# Antibody recognition of adenosylcobinamide kinase

Adenosylcobinamide kinase is an enzyme of cobalamin biosynthesis, and the target here came from Bacillaceae. Its binding site was a largely acidic surface made of helices and adjoining loops.

Target sequence: MQFVTGGAFNGKSKWVKAYNGINEENSLWITAYRQEALPDSLESSNKEMVVLEGLELWVKELLNDHDERSVREKWRALLEKWQLWEKNQKGRKAILIGADITKGIVPATLEERIWRDVTGRVFQDSAAASERVDVIWYGINQKLK

Starting antibody Fv: VH: EVQLQQSGPVLVKPGASVKISCKASGYTDEYEFMHWVRQSNGKSLEWIGRISIYSGSTSYKHNFKDKASLTVDKSSSTAYMELHSLTSEDSAVYYCARSSHDYWGQGTTLTVSS VL: QAVVTQESALTTSPGETVTLTCRSSTGAVANGGVVNWVQEKPDHLFTGLIAGTTKRVPGVPARFSGSLIGDKAALTITGAQTEDEAIYFCALKSGRNIVFGGGTKLTVL

Predicted structure:
Amino acid sequence: MQFVTGGAFNGKSKWVKAYNGINEENSLWITAYRQEALPDSLESSNKEMVVLEGLELWVKELLNDHDERSVREKWRALLEKWQLWEKNQKGRKAILIGADITKGIVPATLEERIWRDVTGRVFQDSAAASERVDVIWYGINQKLK
Amino acid sequence: EVQLQQSGPVLVKPGASVKISCKASGYTDEYEFMHWVRQSNGKSLEWIGRISIYSGSTSYKHNFKDKASLTVDKSSSTAYMELHSLTSEDSAVYYCARSSHDYWGQGTTLTVSS
Amino acid sequence: QAVVTQESALTTSPGETVTLTCRSSTGAVANGGVVNWVQEKPDHLFTGLIAGTTKRVPGVPARFSGSLIGDKAALTITGAQTEDEAIYFCALKSGRNIVFGGGTKLTVL
């Protein structure tokens, strides 16, 4: 599993495509930015790589229907399912992309503060579950793991 | 195959308290909130509050804070709503529903009559 | 506190496209959060249709879609069927509260 983070508009998706050699034949790209649903299971994919983009937006959506502790535990359960999908067949890779929303001005509303906090915790859990972690700064990666 | 089974109809006098149950069975998102809603006059829906079955955390509509008390028994996947100091204006059908509103209980008719 | 307004009644015919709307008194629906759509059929049978403003609940027919139109949320039924005759409620998540609209009675003749 690979986790990639960095600020909004820092070129995370472009870097992921180049680093992994991603094309339409070898990957399934699922993005919250096009209102696509967070997949519970990756078993329906016939591609060797699956990209899950916009983790911070899926966290925001989950908070509509779950409290903070529940979002984190649900996310840990999802990470386990995605890791099992990877391990069930050689050559499979799950790639997680999330924008770092923890930097900048403190949010004005309670809901935005909760979202920022939960996203940070979800990113910690995602990084812990991943074999590789990169931060993208202005199109340039920094390998953290 | 998700089912929300509520307790049966209740007839009580003004000033009483009642406890309504909602048992979840089948495949469910055990982390999702359970909501309580009432339908008065057969038309309008009012949101009462929500509870996390996982954590027990609650949130109430402000006018229901002293009227309703939400609890859960996580081991039986059962949510409870206790209604206090009942008046005839509390006569309605009460529903539990999952937070995404995809599954609803069958409703519990509460009649408060002198 | 928000007031959520829906059409009281709409009439359509089988095969037609009909759009139900959901308006918030506090401004654009998109600014207030997300909208769920629920169908009520006779004998208090409630079924969720749309969650998160646009996402069809699994198992709901493809003719149902949710969207934003200007300041309103919308439920569109493309190719209405006679079994779609029902009352339709929207639920707006406003802060930590949920506010239901008054419901739209859809008649299919």

All structures and binding effects described here were predicted by computation, and none was measured. Antibody residues carry H: or L: for the heavy or light chain and are numbered sequentially along each, while unprefixed residues belong to the target. A script chose the swaps, making each mutant from the best design so far, called the working design.

## The loop from D65 to D67

The first mutant combined H:E32D and H:F33Y. H:E32 had rested against H66 and the like-charged D65, while H:F33 lay along D65, H66 and D67, sharing a backbone hydrogen bond with D65. The binder bearing these swaps was predicted to underperform the working design. H:D32 bonded to H66 and H:Y33 to the D67 backbone, but the D65 backbone bond disappeared, as did hydrogen bonds from H:S52, H:S57 and H:S99. Disturbing this network probably outweighed the gains.

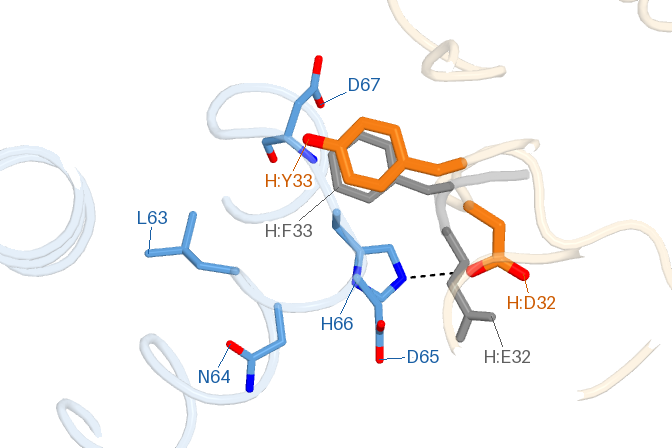
H:F33Y and H:E32D beside D65, H66 and D67, with old side chains gray, new ones orange and target residues blue. Dashes in these pictures mark polar contacts in a single prediction; the text follows the consensus of the predictions, so the two can differ.

The same pair was then joined by L:K55D, replacing a lysine salt-bridged to E61. When these swaps entered the working design, predicted binding declined. The antibody adopted another pose, with H:Y33 against A37, H:D32 near the like-charged E36 and L:D55 disengaged. Reversing the charge opposite E61 plausibly helped dislodge it.

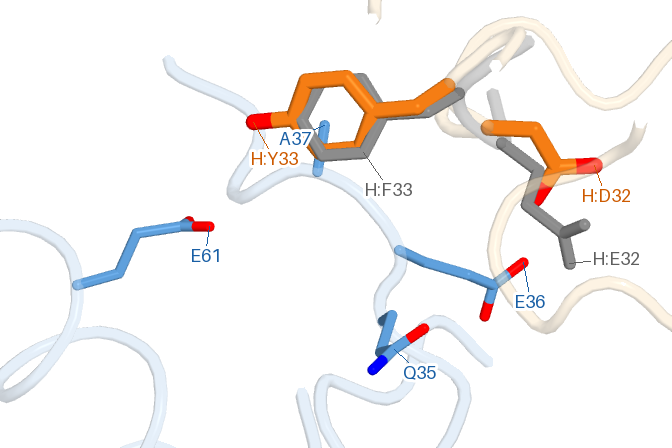
H:F33Y and H:E32D near E36 and A37, with the old binder overlaid on the new pose.

H:D29S accompanied H:F33Y next. Near the phenylalanine's contacts with the loop, H:D29 had hydrogen-bonded to H66 and formed a salt bridge with K74. This mutant was modelled as a weaker binder than the working design. In a different pose, H:S29 had no lasting partner and H:Y33 met Q35, E36 and A37. Either swap may have removed an anchor.

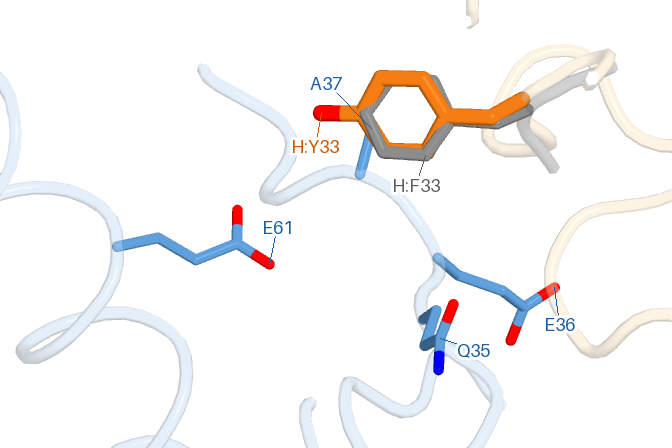
H:F33Y near Q35, E36 and A37, with the old binder overlaid on the new pose.

H:D29S was also paired with H:S99N, changing both the partner of H66 and K74 and a serine hydrogen-bonded to D65. In a word, the prediction was worse. The pose shifted: H:S29 lay idle, H:N99 touched D65 without bonding, and H:Y31 left S70, E73 and K74. H:E32 gained bonds to H66 and S70 but approached the acidic D67, apparently a poor exchange.

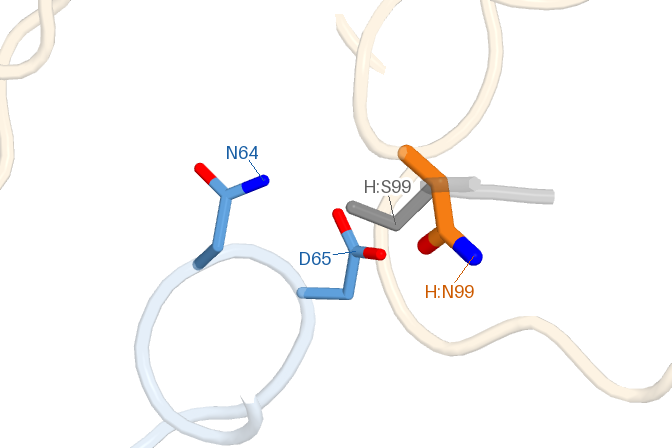
H:S99N beside N64 and D65.

## The helix beyond D67

Another mutant carried H:Y27F, H:F33G and H:Y54A. H:Y27 had no regular partner, whereas H:F33 covered the loop and H:Y54 leaned on R69, S70 and E73. Per the model, binding moved sharply downward from the working design. No reliable pose emerged, so the loss of aromatic packing remained only a likely explanation.

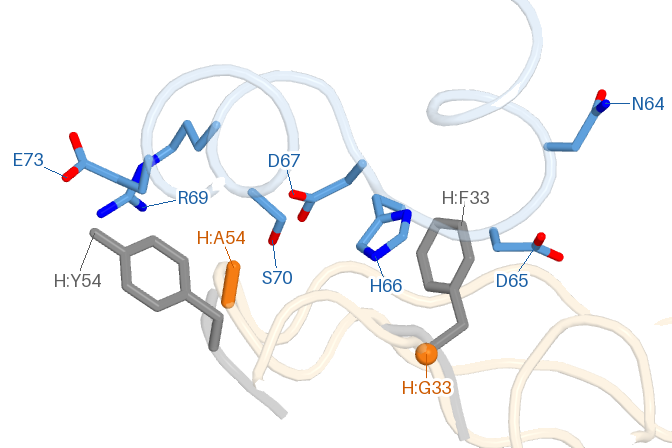
H:Y54A and H:F33G placed on the earlier design's pose, near D65, D67, R69 and E73.

H:E32A and H:S55T changed the glutamate beside D65 and H66 and a serine hydrogen-bonded to D67. This mutant's computed binding was stronger than the working design's, and both swaps were carried forward. H:A32 still touched H66, while H:T55 kept the bond and added packing against D67 and R69. Relief of charge repulsion and the extra methyl group may both have helped. There were losses too: L:K93 traded its D65 salt bridge for contact with N64, H:Y31 left S70, and H:Y54 left R69.

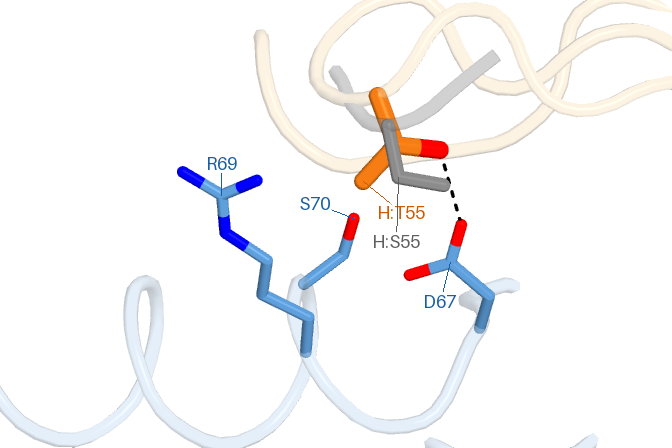
H:S55T beside D67, R69 and S70.

H:A32I and H:Y54L replaced residues touching H66 and E73, respectively. The binder bearing them fell short of the working design in the prediction. Both contacts survived, and H:L54 and H:Y31 also reached S70, so the contacts did not explain the decline.

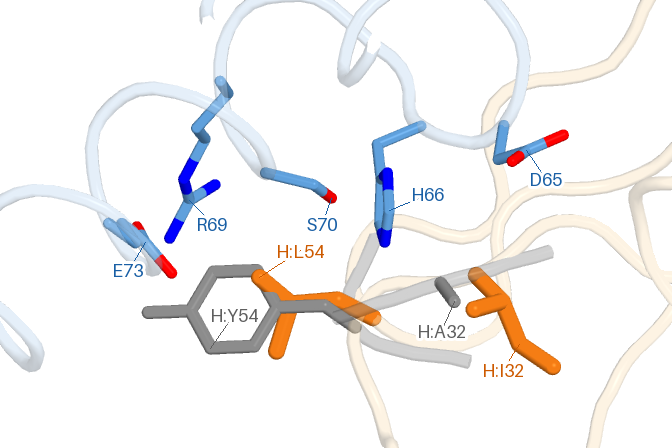
H:Y54L and H:A32I near H66, S70 and E73.

## The flanks at K74 and E61

H:Y31H came with L:T54E and L:K93T. H:Y31 had lain against E73 and K74, L:T54 had hydrogen-bonded to Q35, and L:K93 had touched N64. With these swaps introduced, modelled binding declined steeply. H:H31 met S70 and K74 but missed E73, L:E54 only grazed Q35, L:T93 disengaged, and H:A32 left H66. Thinner contact across both chains was the likely cause.

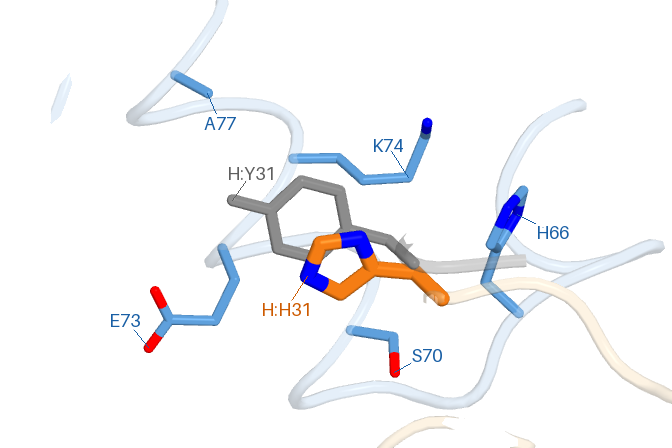
H:Y31H near S70, E73 and K74.

H:D29N, L:K55D and L:K93R altered the aspartate holding H66 and K74, the lysine paired with E61 and the lysine against N64. This mutant was predicted to be a far weaker binder than the working design. It settled differently, with H:N29 hydrogen-bonded to E36 and salt bridges joining L:D55 to R34 and L:R93 to E61. The new pairings apparently could not replace the original arrangement.

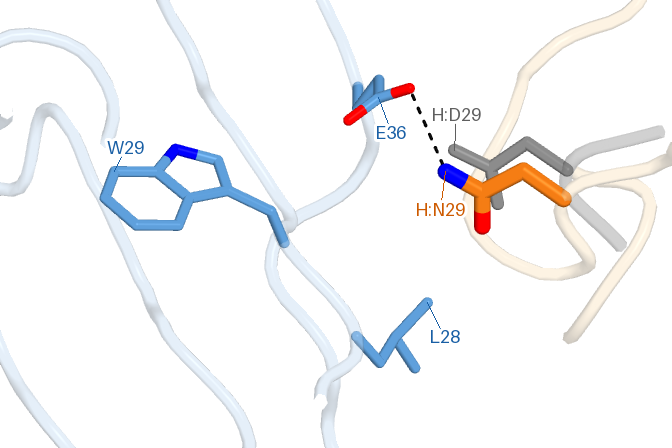
H:D29N near L28, W29 and E36, with the old binder overlaid on the new pose.

H:Y31R, H:S52A and H:Y54W followed. Both tyrosines had touched E73, H:Y31 also met K74, and H:S52 hydrogen-bonded to D67 and S70. Put briefly, the computed verdict was much worse. The antibody could not be placed with confidence, leaving no contacts to interpret, though losing the serine hydroxyl while changing both rings may have spoiled the fit.

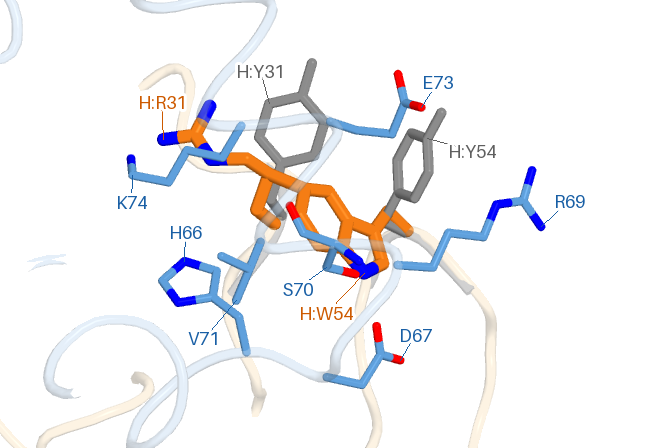
H:Y31R and H:Y54W placed on the earlier design's pose, near S70, E73 and K74.

The next mutant combined H:I53P, H:S100N and L:K55R. H:I53 had made no sustained contact, H:S100 had hydrogen-bonded to D65, and L:K55 had paired with E61. According to the model, binding moved upward, and all three swaps joined the working design. L:R55 kept the salt bridge and reached A37, H:N100 bonded to D65, and H:P53 stayed out of contact. Arginine's longer reach offered one explanation and loop stiffening by proline another, but no swap was tested alone.

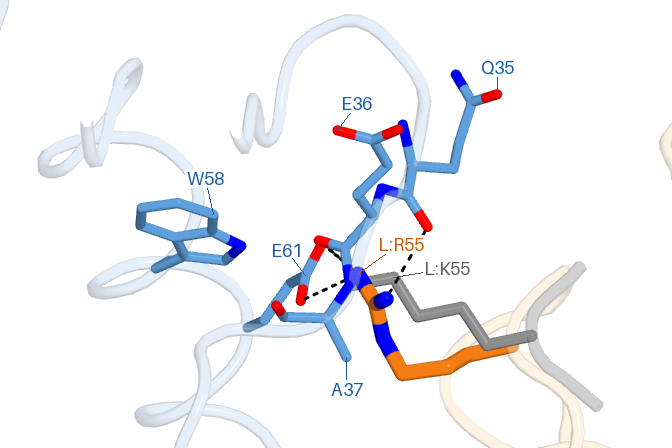
L:K55R near Q35, A37 and E61.

## The helical face and the rim at Q35 and N64

H:Y31G, H:Y54L and L:R55Y removed the rings lying over E73 and K74 and the arginine against A37 and E61. Predicted binding for this mutant was far weaker than for the working design. H:G31 merely brushed the target, H:L54 moved to S70, L:Y55 found no stable partner, and H:D29 lost its packing against K74. Reduced helix coverage and the missing E61 salt bridge probably both mattered.

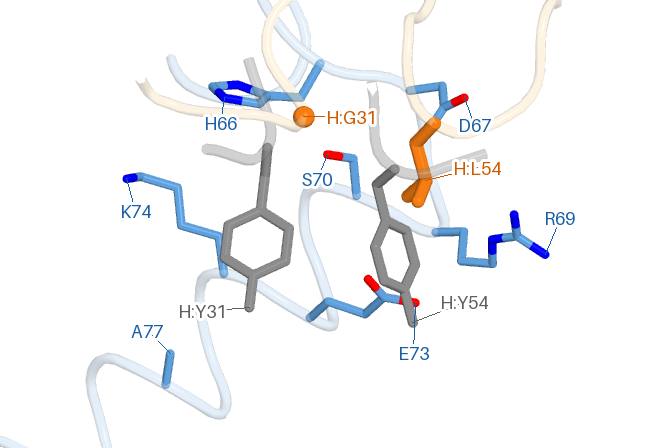
H:Y31G and H:Y54L near S70, E73 and K74.

H:Y31S and H:Y54F changed the same rings over E73 and K74, alongside L:V34I at a valine touching N64. The binder bearing them was computed to trail the working design by a wide margin. H:S31 and L:I34 made only glancing contact, H:F54 moved to R69 and S70, and H:S52 lost its bond to S70. Again, neither heavy-chain replacement covered E73, a plausible source of the loss.

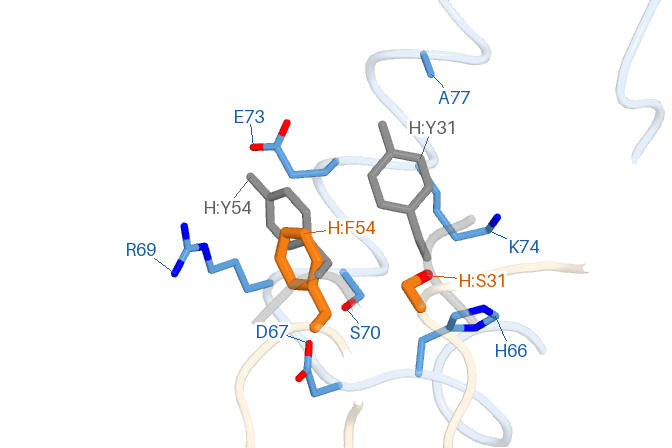
H:Y31S and H:Y54F near R69, S70, E73 and K74.

H:Y31W, H:S99G and L:T54I replaced the tyrosine on E73 and K74, a serine bonded to D65 and a threonine that by then only skimmed Q35. When they were introduced, predicted binding improved, and all were kept. H:W31 spanned S70, E73, K74 and A77, L:I54 settled against Q35, and H:G99 scarcely met D65. The broader ring and added nonpolar contact probably repaid the lost hydrogen bond, though their shares could not be separated.

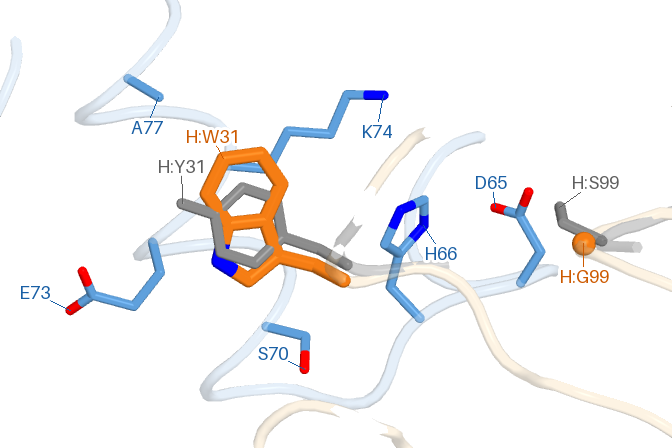
H:Y31W and H:S99G near D65, S70, E73, K74 and A77.

H:F33L, H:G99L and L:I54L replaced the ring along D65 to D67, the glycine near D65 and the isoleucine on Q35. The prediction, in short, was far worse. H:L33 kept the backbone bond but lost D67, H:L99 made no lasting contact, and H:N100 lost its bond to D65, although L:L54 still met Q35 and H:Y54 gained S70. Leucine may have covered too little at H:33 and crowded its neighbours at H:99.

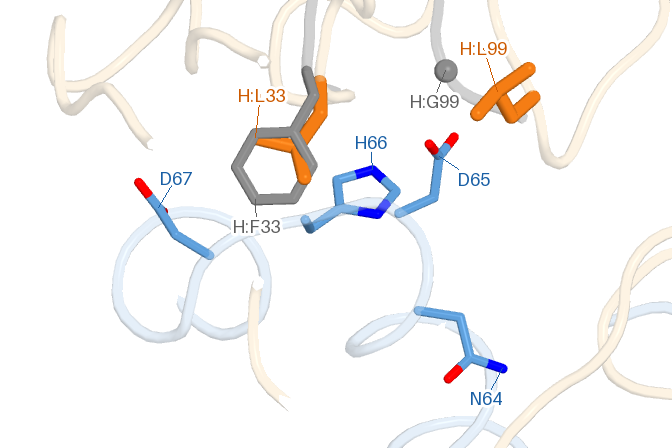
H:F33L and H:G99L beside D65, H66 and D67.

## The interface as a whole

The best design carried H:Y31W, H:E32A, H:I53P, H:S55T, H:S99G, H:S100N, L:T54I and L:K55R, and was predicted to bind far better than the starting antibody, with a confidently modelled interface.

Final sequence: VH: EVQLQQSGPVLVKPGASVKISCKASGYTDEWAFMHWVRQSNGKSLEWIGRISPYTGSTSYKHNFKDKASLTVDKSSSTAYMELHSLTSEDSAVYYCARGNHDYWGQGTTLTVSS VL: QAVVTQESALTTSPGETVTLTCRSSTGAVANGGVVNWVQEKPDHLFTGLIAGTIRRVPGVPARFSGSLIGDKAALTITGAQTEDEAIYFCALKSGRNIVFGGGTKLTVL

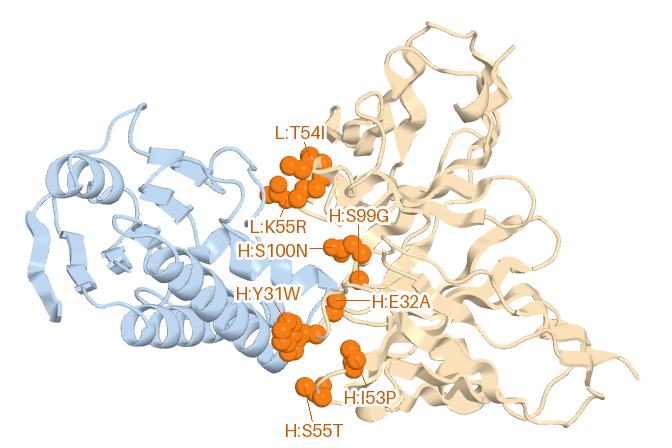
The final complex, with the target pale blue, the binder pale orange and side chains that differ from the start as orange spheres.

Because swaps always came in groups, the preferences at single positions remained inferences. At the target's central loop, the predictions favored phenylalanine at H:33, surrounded by neutral hydrogen-bonding groups: H:S52 and H:T55 for D67, and H:N100 for D65. Small, uncharged residues suited H:32 and H:99. Along the helix they favored broad aromatics, with tryptophan at H:31 and tyrosine at H:54. Complementary charges held the flanks, H:D29 facing K74 and L:R55 facing E61, while L:I54 packed against Q35 and L:V34 and L:K93 against N64.

The predictions disfavored mutants that shrank H:31 or gave it a charge, replaced H:F33 or H:Y54 even with another aromatic, put bulk at H:32 or H:99, or removed either flanking charge.